# Mutations in a minibinder designed against a Nostoc DUF4351 protein

The target was the DUF4351 domain-containing protein from Nostoc sp., or possibly one domain of it.

Target sequence: MEEGARSLVFRLLKRLFGKIAKEVLAKIEALSLEELEALALALLEFCAIADWEGWLQGQARREISRAEKVYNARA

Starting binder sequence: SRRARLERGRRSIVRGVAAIEANSPSKKIRRLASALLDHLDEARSYPVDSFERTLRLINRAFRKLARILVADRRRRAATGAPNN

The two are predicted to dock like this:
């Protein structure tokens, strides 16, 4: 379930940075299970809240690009 | 039972993560280990499929945190600190 991975992400963020803004919570709720798991692992290396927000934007872009490459490779 | 097998795995991961928390000189590493321990305890309340997937994720996080700790210890040893 995505809820287990989401809960871990929230726990790590709170432990690293304290309170989490509502707009950030909404972004996390929109992430796929795979993205949540990747974020949980990436959080082990982040130092500031700005770093993980930038990760969210980059991960979404990379996911779209990878899906396009996989689709094109099948052709 | 499947839940009993997963509980044995959870306890094994708990021991590993607790060792990291107890032995790390880094506050950040200790805080992350503590968060993993709290989540390992919470996961016991999950449906069995979620419990298993959560344990796989935490085990990956544990291995990554262990590598970070090993790298930190090597850097400290390379500064000429006594080997204790």
């Amino acid at each position: 379930m995505e809820e287990g991975a989401r809960s871990l992400v929230f726990r790590l963020l709170k432990r690293l940075f304290g309170k989490i803004a509502k707009e950030v919570l909404a972004k996390i709720e929109a992430l796929s299970l795979e993205e949540l798991e990747a974020l949980a692992l990436a959080l082990l290396e982040f130092c500031a809240i700005a770093d993980w927000e930038g990760w969210l934007q980059g991960q979404a872009r990379r996911e779209i690009s990878r899906a396009e490459k996989v689709y094109n490779a099948r052709a | 039972s499947r839940r009993a097998r997963l509980e044995r795995g959870r306890r094994s991961i708990v021991r590993g993560v607790a060792a990291i928390e107890a032995n790390s000189p880094s506050k950040k590493i200790r805080r992350l280990a503590s968060a993993l321990l709290d989540h390992l305890d919470e996961a016991r309340s999950y449906p069995v499929d979620s419990f298993e997937r959560t344990l796989r994720l935490i085990n990956r996080a544990f291995r990554k945190l262990a590598r970070i700790l090993v790298a930190d210890r090597r850097r400290r040893a390379a500064t000429g600190a006594p080997n204790n």

All structures and outcomes described here were computed, and they remain predictions that no measurement has verified.

## Round 1: R53K

Binder Arg53, on helix 3, lay against target Leu33 and formed a salt bridge with target Glu37. R53K made the binder far less sticky in the prediction, and the starting design remained the baseline. The variant could not be placed reliably on the target. Since lysine kept the positive charge, the site probably also depended on the reach or flat guanidinium group of arginine.

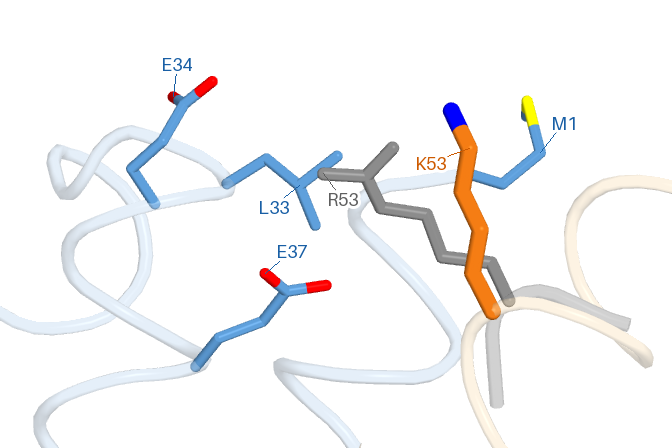
R53K on the baseline pose near target Leu33 and Glu37, with the old side chain gray, the new one orange and target residues blue. Each close-up shows one of several predicted models, with close polar atoms joined by dashes; some don't hold up in repeat predictions, and the text doesn't count them.

## Round 2: R53E

R53E reversed the charge of the same binder residue, the partner of target Leu33 and Glu37. The binder bearing it was predicted to stick far worse than the baseline. No dependable binding mode emerged. Glutamate may have repelled Glu37, but the lysine result suggested that losing arginine was costly in itself.

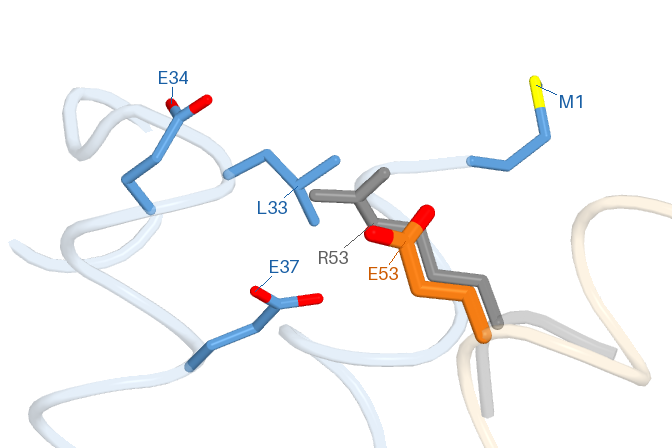
R53E on the baseline pose near target Leu33 and Glu37.

## Round 3: I68A

Binder Ile68, further along helix 3, rested on target Leu44 and Glu45. With I68A in place, predicted binding was much poorer, and the mutation was dropped. The position of the binder became uncertain. The lone methyl group of alanine was presumably too short to cover Leu44.

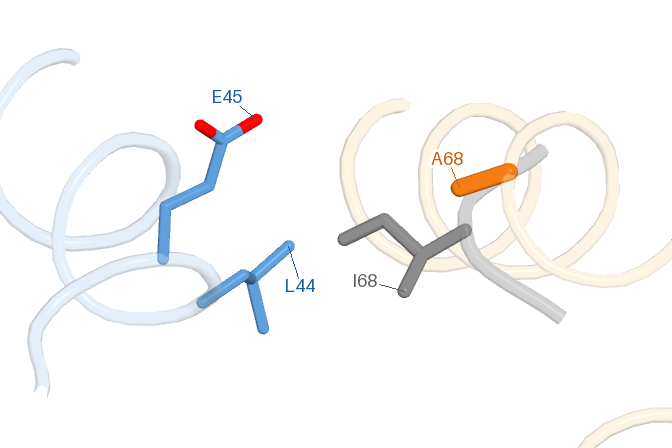
I68A on the baseline pose beside target Leu44 and Glu45.

## Round 4: H39W

Binder His39, on helix 2, leaned on target Ser7 and Leu8 and hydrogen-bonded to target Arg11 and the backbone of Gly4. The H39W form was computed to grip the target far less tightly than the baseline. It yielded no trustworthy complex, probably because the double ring of tryptophan was too large for this spot against the target helix.

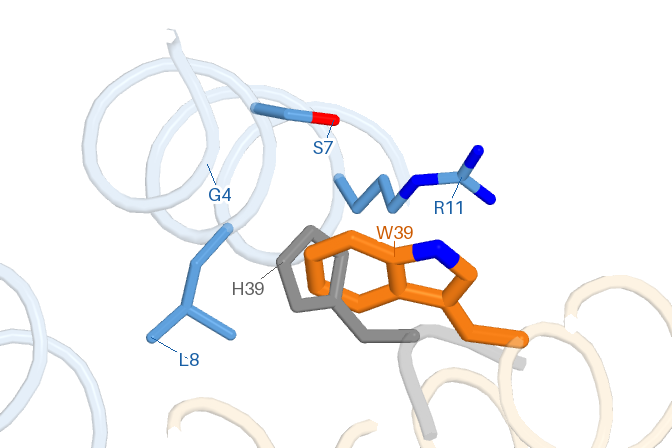
H39W with target Gly4, Ser7, Leu8 and Arg11.

## Round 5: T54Y

Binder Thr54, on helix 3, only grazed target Gly4. With T54Y, the binder was expected to bind about as tightly as the baseline, which was retained. Tyr54 settled against Gly4. Binder His39 exchanged its hydrogen bonds to target Gly4 and Arg11 for bonds to Ser7 and the Leu8 backbone. Binder Glu42 lost its bond to target Ser7, while binder Lys64 gained one to the target Leu41 backbone. These gains and losses apparently cancelled.

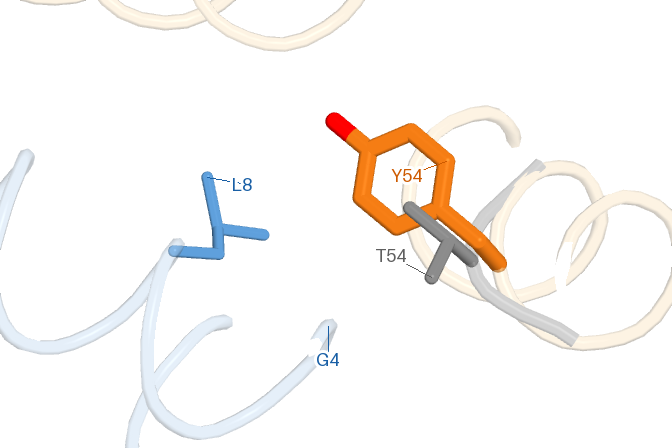
T54Y with target Gly4 and Leu8.

## Round 6: A35E

Binder Ala35, on helix 2, sat against target Arg11 and Arg15. The model indicated that A35E would severely compromise binding, and it was not kept. No reliable pose was found. Although two arginines might seem to invite an acid, the alanine probably occupied a snug space against their side chains, with little room for a larger, charged group.

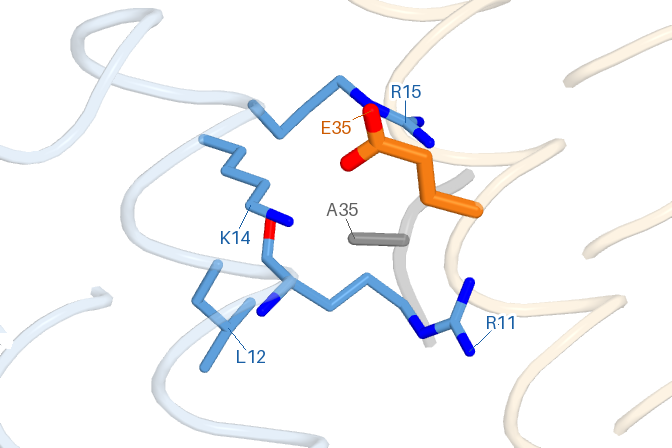
A35E on the baseline pose near target Arg11, Leu12, Lys14 and Arg15.

## Round 7: A35M

A35M placed a long, nonpolar side chain where binder Ala35 had met target Arg11 and Arg15. It lowered predicted stickiness relative to the baseline, though less than glutamate had. Met35 touched target Arg11 and Leu12, giving up Arg15. Binder Leu32 moved from target Leu16 and Leu44 to Cys47, and binder Lys28 gained a hydrogen bond to the target Ala50 backbone. Binder Ser34 lost its bond to target Arg15, and binder Arg31 came close to that like-charged residue. The extra bulk seemed to fit only by disturbing its neighbors.

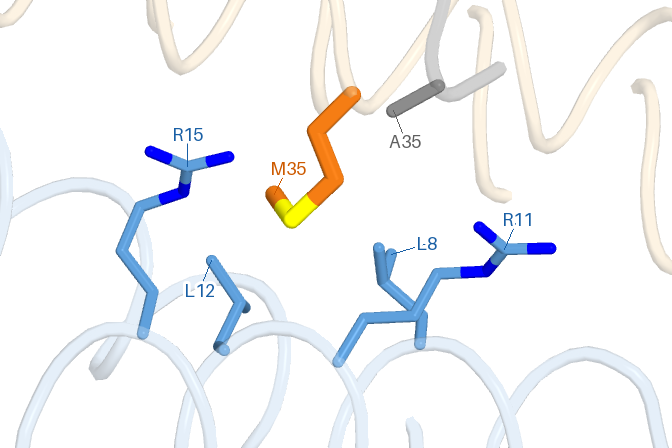
A35M with target Leu8, Arg11, Leu12 and Arg15.

## Round 8: D49R

Binder Asp49, on helix 3, had no lasting contact with the target. The binder bearing D49R was predicted to stick about as well as the baseline and did not replace it. Arg49 also stayed clear of the target, and only the packing of binder Lys64 against target Glu45 was lost. The position was probably too remote for its charge to matter much.

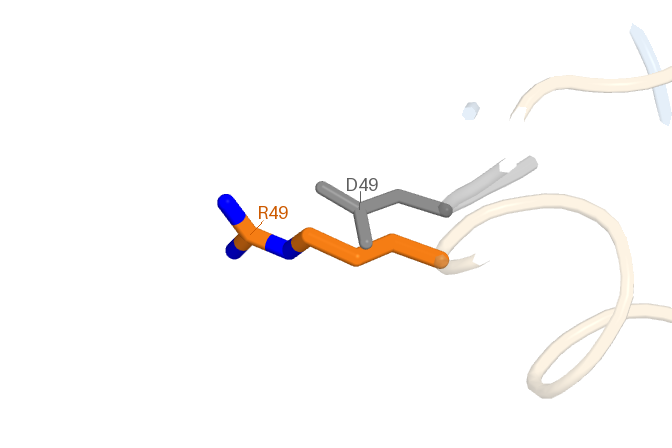
D49R, with no target residue close enough to be drawn.

## Round 9: H39S

H39S shortened binder His39, which had contacted target Gly4, Ser7, Leu8 and Arg11. Modelled binding was essentially the same, so the baseline stood. Ser39 kept only the hydrogen bond to Arg11. Binder Leu36 now met target Leu8, binder Leu32 reached target Cys47 and binder Asp38 formed a salt bridge with Arg11, while binder Lys64 left target Leu44. Neighbors evidently could compensate for a smaller residue here, although the position had not tolerated tryptophan.

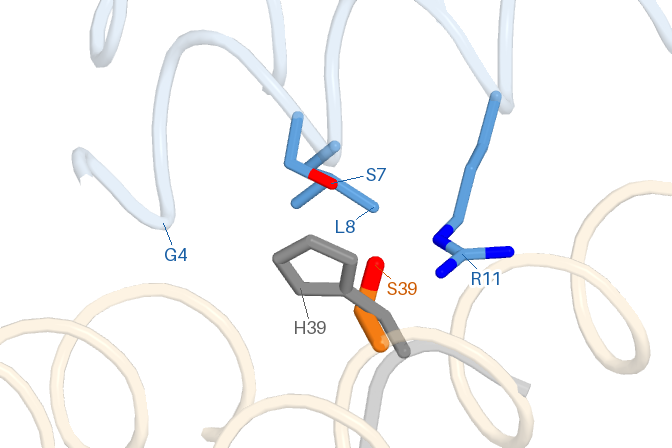
H39S with target Gly4, Ser7, Leu8 and Arg11.

## Round 10: A35D

A35D introduced a short acid in place of binder Ala35, next to target Arg11 and Arg15. This form was computed to grip far less tightly than the baseline. As with glutamate, no convincing complex was obtained. Even the shorter carboxylate may have been too crowded and too poorly solvated, and aspartate is also a weaker helix former than alanine.

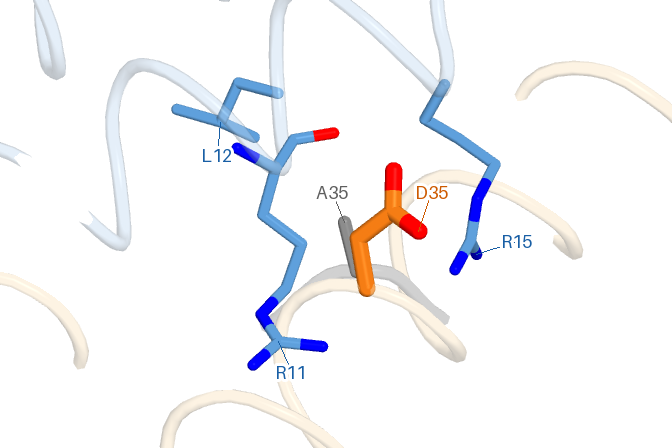
A35D on the baseline pose near target Arg11, Leu12 and Arg15.

## Round 11: L57Y

Binder Leu57, on helix 3, nestled among target Ala5, Leu8, Glu37 and Leu41. With L57Y, the binder was expected to bind much less tightly, and leucine was kept. The variant had no well-defined placement. Leucine bridged two target helices in a largely nonpolar hollow, which probably could not accept a long, rigid ring with a hydroxyl tip.

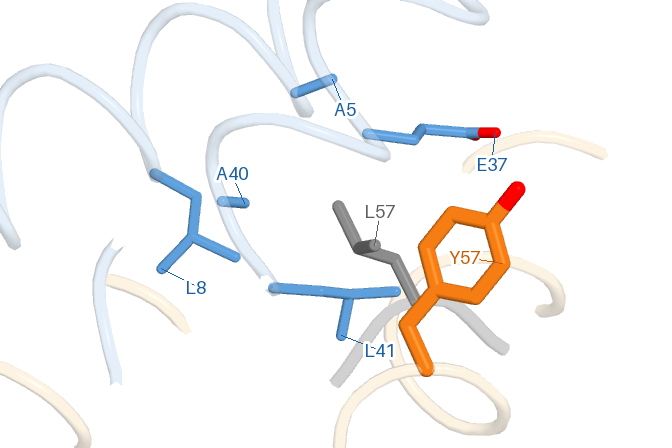
L57Y on the baseline pose near target Ala5, Leu8, Glu37, Ala40 and Leu41.

## Round 12: S34R

Binder Ser34, on helix 2, hydrogen-bonded to target Arg15. According to the model, S34R would greatly impair binding relative to the baseline. The arrangement of the complex became unreliable. A likely reason was that a small hydrogen-bond partner had given way to a large positive group beside an arginine.

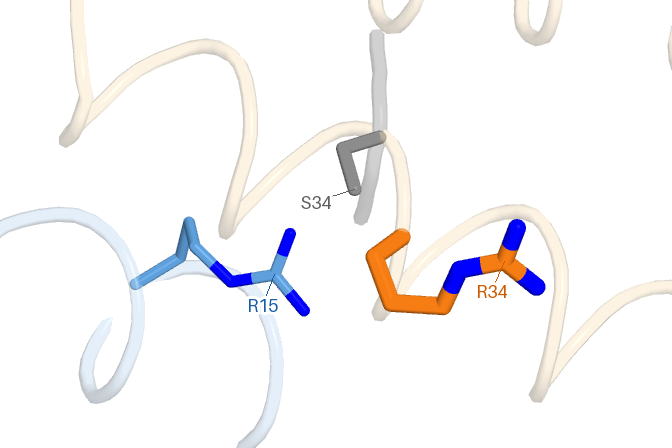
S34R on the baseline pose beside target Arg15.

## Round 13: A19G

Binder Ala19 lay on helix 1 and made no persistent contact with the target. A19G rendered the binder stickier in the prediction, and this variant became the baseline. Gly19 remained away from the target, while binder Lys64 gained a hydrogen bond to the target Leu41 backbone. That bond had also appeared with T54Y without a net benefit, so the contacts did not clearly explain the gain. A subtle adjustment of the binder's helices was one possibility.

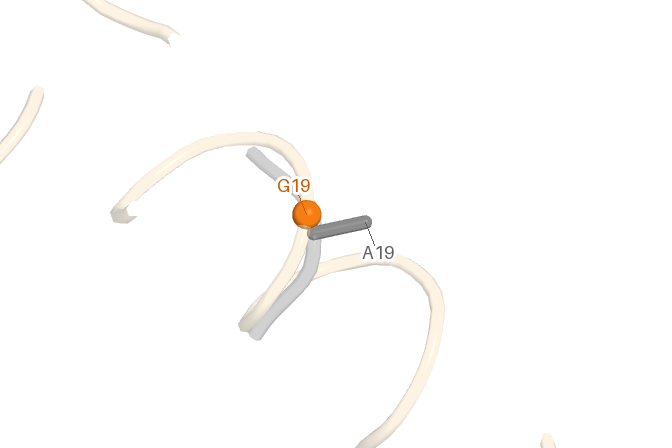
A19G, with no target residue close enough to be drawn.

## Round 14: R60H

Binder Arg60, on helix 3, lay across target Leu41. The binder bearing R60H was predicted to stick worse than the A19G baseline and was set aside. His60 still touched Leu41, but binder Leu57 lost target Ala5, and binder Lys28 and Lys64 lost their hydrogen bonds to the backbones of target Phe46 and Leu41, respectively. The long, flexible arginine may have seated the binder better than a compact ring could.

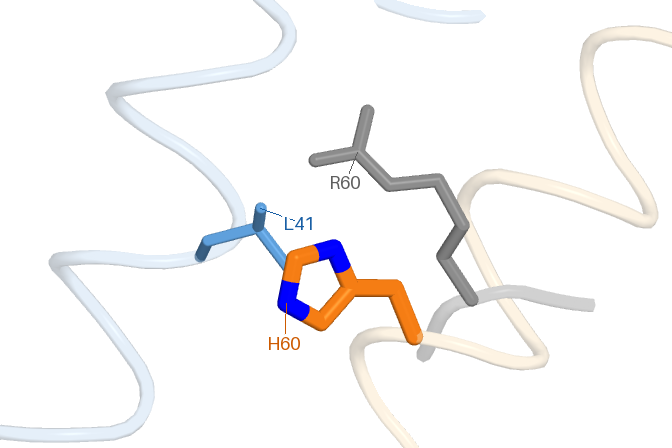
R60H beside target Leu41.

## Round 15: I58E

Binder Ile58, on helix 3, only brushed target Leu8. With I58E in place, computed binding was far worse than for the baseline. Glu58 was likewise at the limit of contact with Leu8, but the binder shifted on the target. Binder Lys28 lost both target Leu16 and its bond to the Phe46 backbone, and binder His39 lost its bond to target Arg11. Isoleucine probably supported the packing of the binder's helices, a role poorly suited to a charged residue.

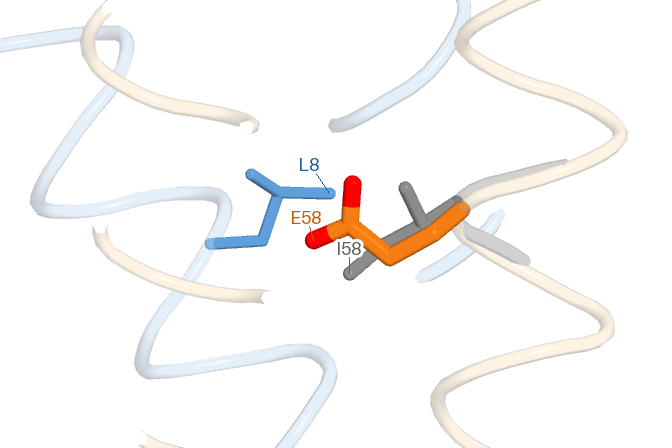
I58E beside target Leu8.

## Round 16: N84D

Binder Asn84, the C-terminal residue, belonged to a loop with no stable target contact. The N84D form was predicted to grip more tightly and became the baseline, with A19G retained. Asp84 did not engage the target either, and no contacts changed elsewhere, so the interface offered no explanation for the improvement.

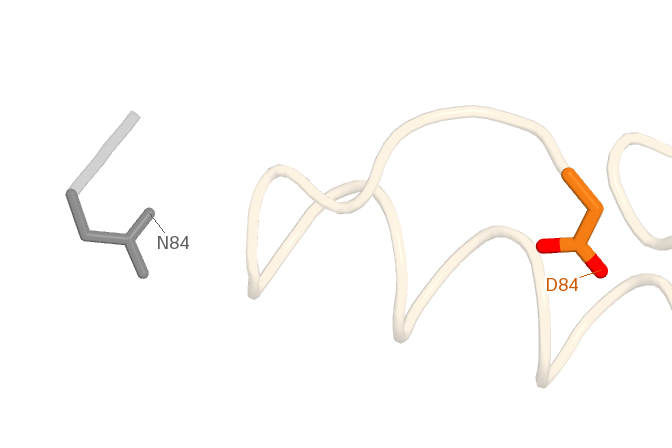
N84D, with the previous binder laid onto the new pose and no target residue close enough to be drawn.

## Round 17: L36F

Binder Leu36, on helix 2, made only marginal contact with target Leu8 and Leu12. With L36F, the binder was expected to bind far less tightly than the A19G+N84D baseline. No credible binding mode was found. The light contact apparently did not signal spare room, and the ring may have crowded the target leucines or the binder's own core.

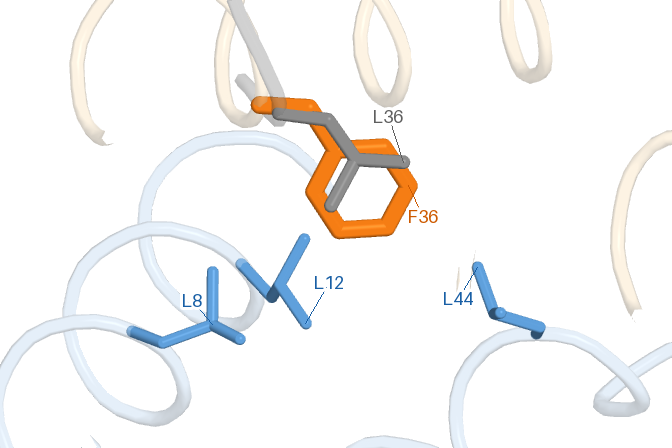
L36F with target Leu8, Leu12 and Leu44.

## Round 18: A35N

A35N put a neutral amide at binder Ala35, which faced target Arg11 and Arg15. The prediction was that binding would be badly compromised, and alanine was retained. The complex was again poorly defined, so negative charge alone was unlikely to explain the results with the acids. All four replacements were larger than alanine and the three polar ones fared worst, pointing to a tight site that preferred nonpolar contact.

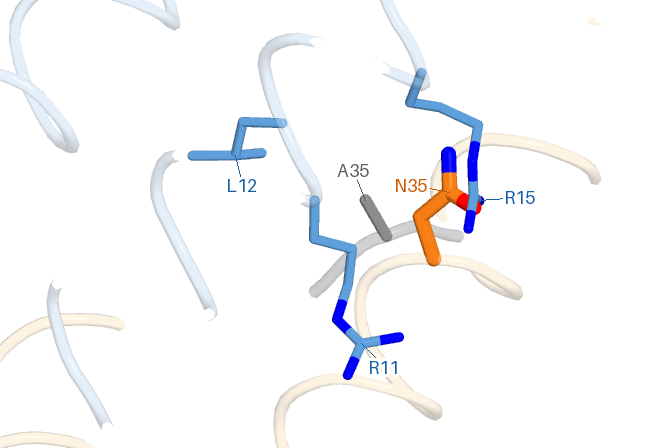
A35N on the baseline pose near target Arg11, Leu12 and Arg15.

## Round 19: A61T

Binder Ala61, on helix 3, lightly touched target Leu41 and Leu44. A61T left the binder far less sticky than the baseline in the model. Thr61 pressed against Leu44 and binder Arg60 gained a salt bridge with target Glu37, but binder Leu57 lost its contact with Leu41. The branched, polar threonine may have wedged into a close-fitting nonpolar patch, at a cost the added contacts did not repay.

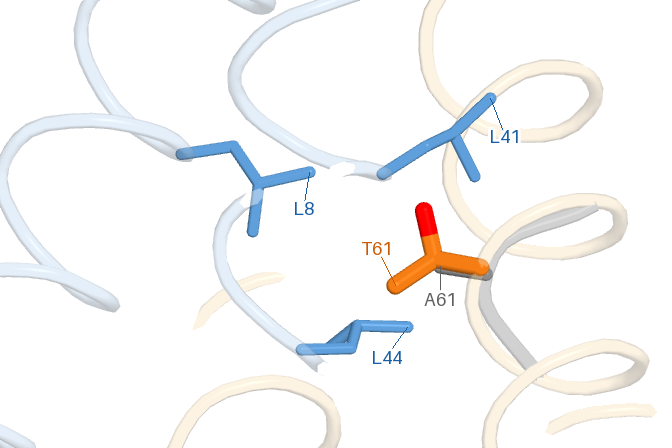
A61T with target Leu8, Leu41 and Leu44, with the previous binder laid onto the new pose.

## The resulting design

The best design carried A19G+N84D. It was predicted to bind far better than the starting design, with a confidently modelled interface, although neither mutated residue made steady contact with the target.

Final binder sequence: SRRARLERGRRSIVRGVAGIEANSPSKKIRRLASALLDHLDEARSYPVDSFERTLRLINRAFRKLARILVADRRRRAATGAPND

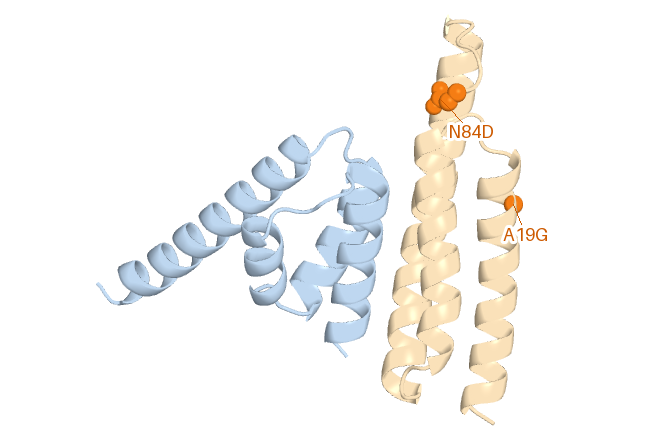
The final complex, with the target pale blue, the binder pale orange and the side chains that differ from the start shown as orange spheres.

## What the predictions favored

The predictions favored a binder that presented helices 2 and 3 to the target's leucine-rich surface. On helix 3, the preferred residues were arginine at 53 for target Leu33 and Glu37, leucine at 57 for the hollow around target Leu8 and Leu41, a long arginine at 60, and isoleucine at 68 to cover target Leu44. Binder Lys64, which paired with target Glu45, was never varied.

On helix 2, target Arg11 and Arg15 were best met by a small, nonpolar alanine at binder position 35, flanked by the hydrogen-bonding Ser34 and the untested acids Asp38 and Glu42. Position 39 accepted histidine or serine. Binder Lys28 and Leu32, also untested, contacted target Leu16 at the other end of this helix.

The predictions disfavored added bulk at binder positions 35, 36, 39, 57 and 61, arginine at 34, an acid at 58, and shorter side chains at 53, 60 and 68. Positions 49 and 54 tolerated the mutations tried without benefit. The only computed gains came from Gly19 and Asp84, away from the interface, and their unclear basis made them a poor guide for other designs.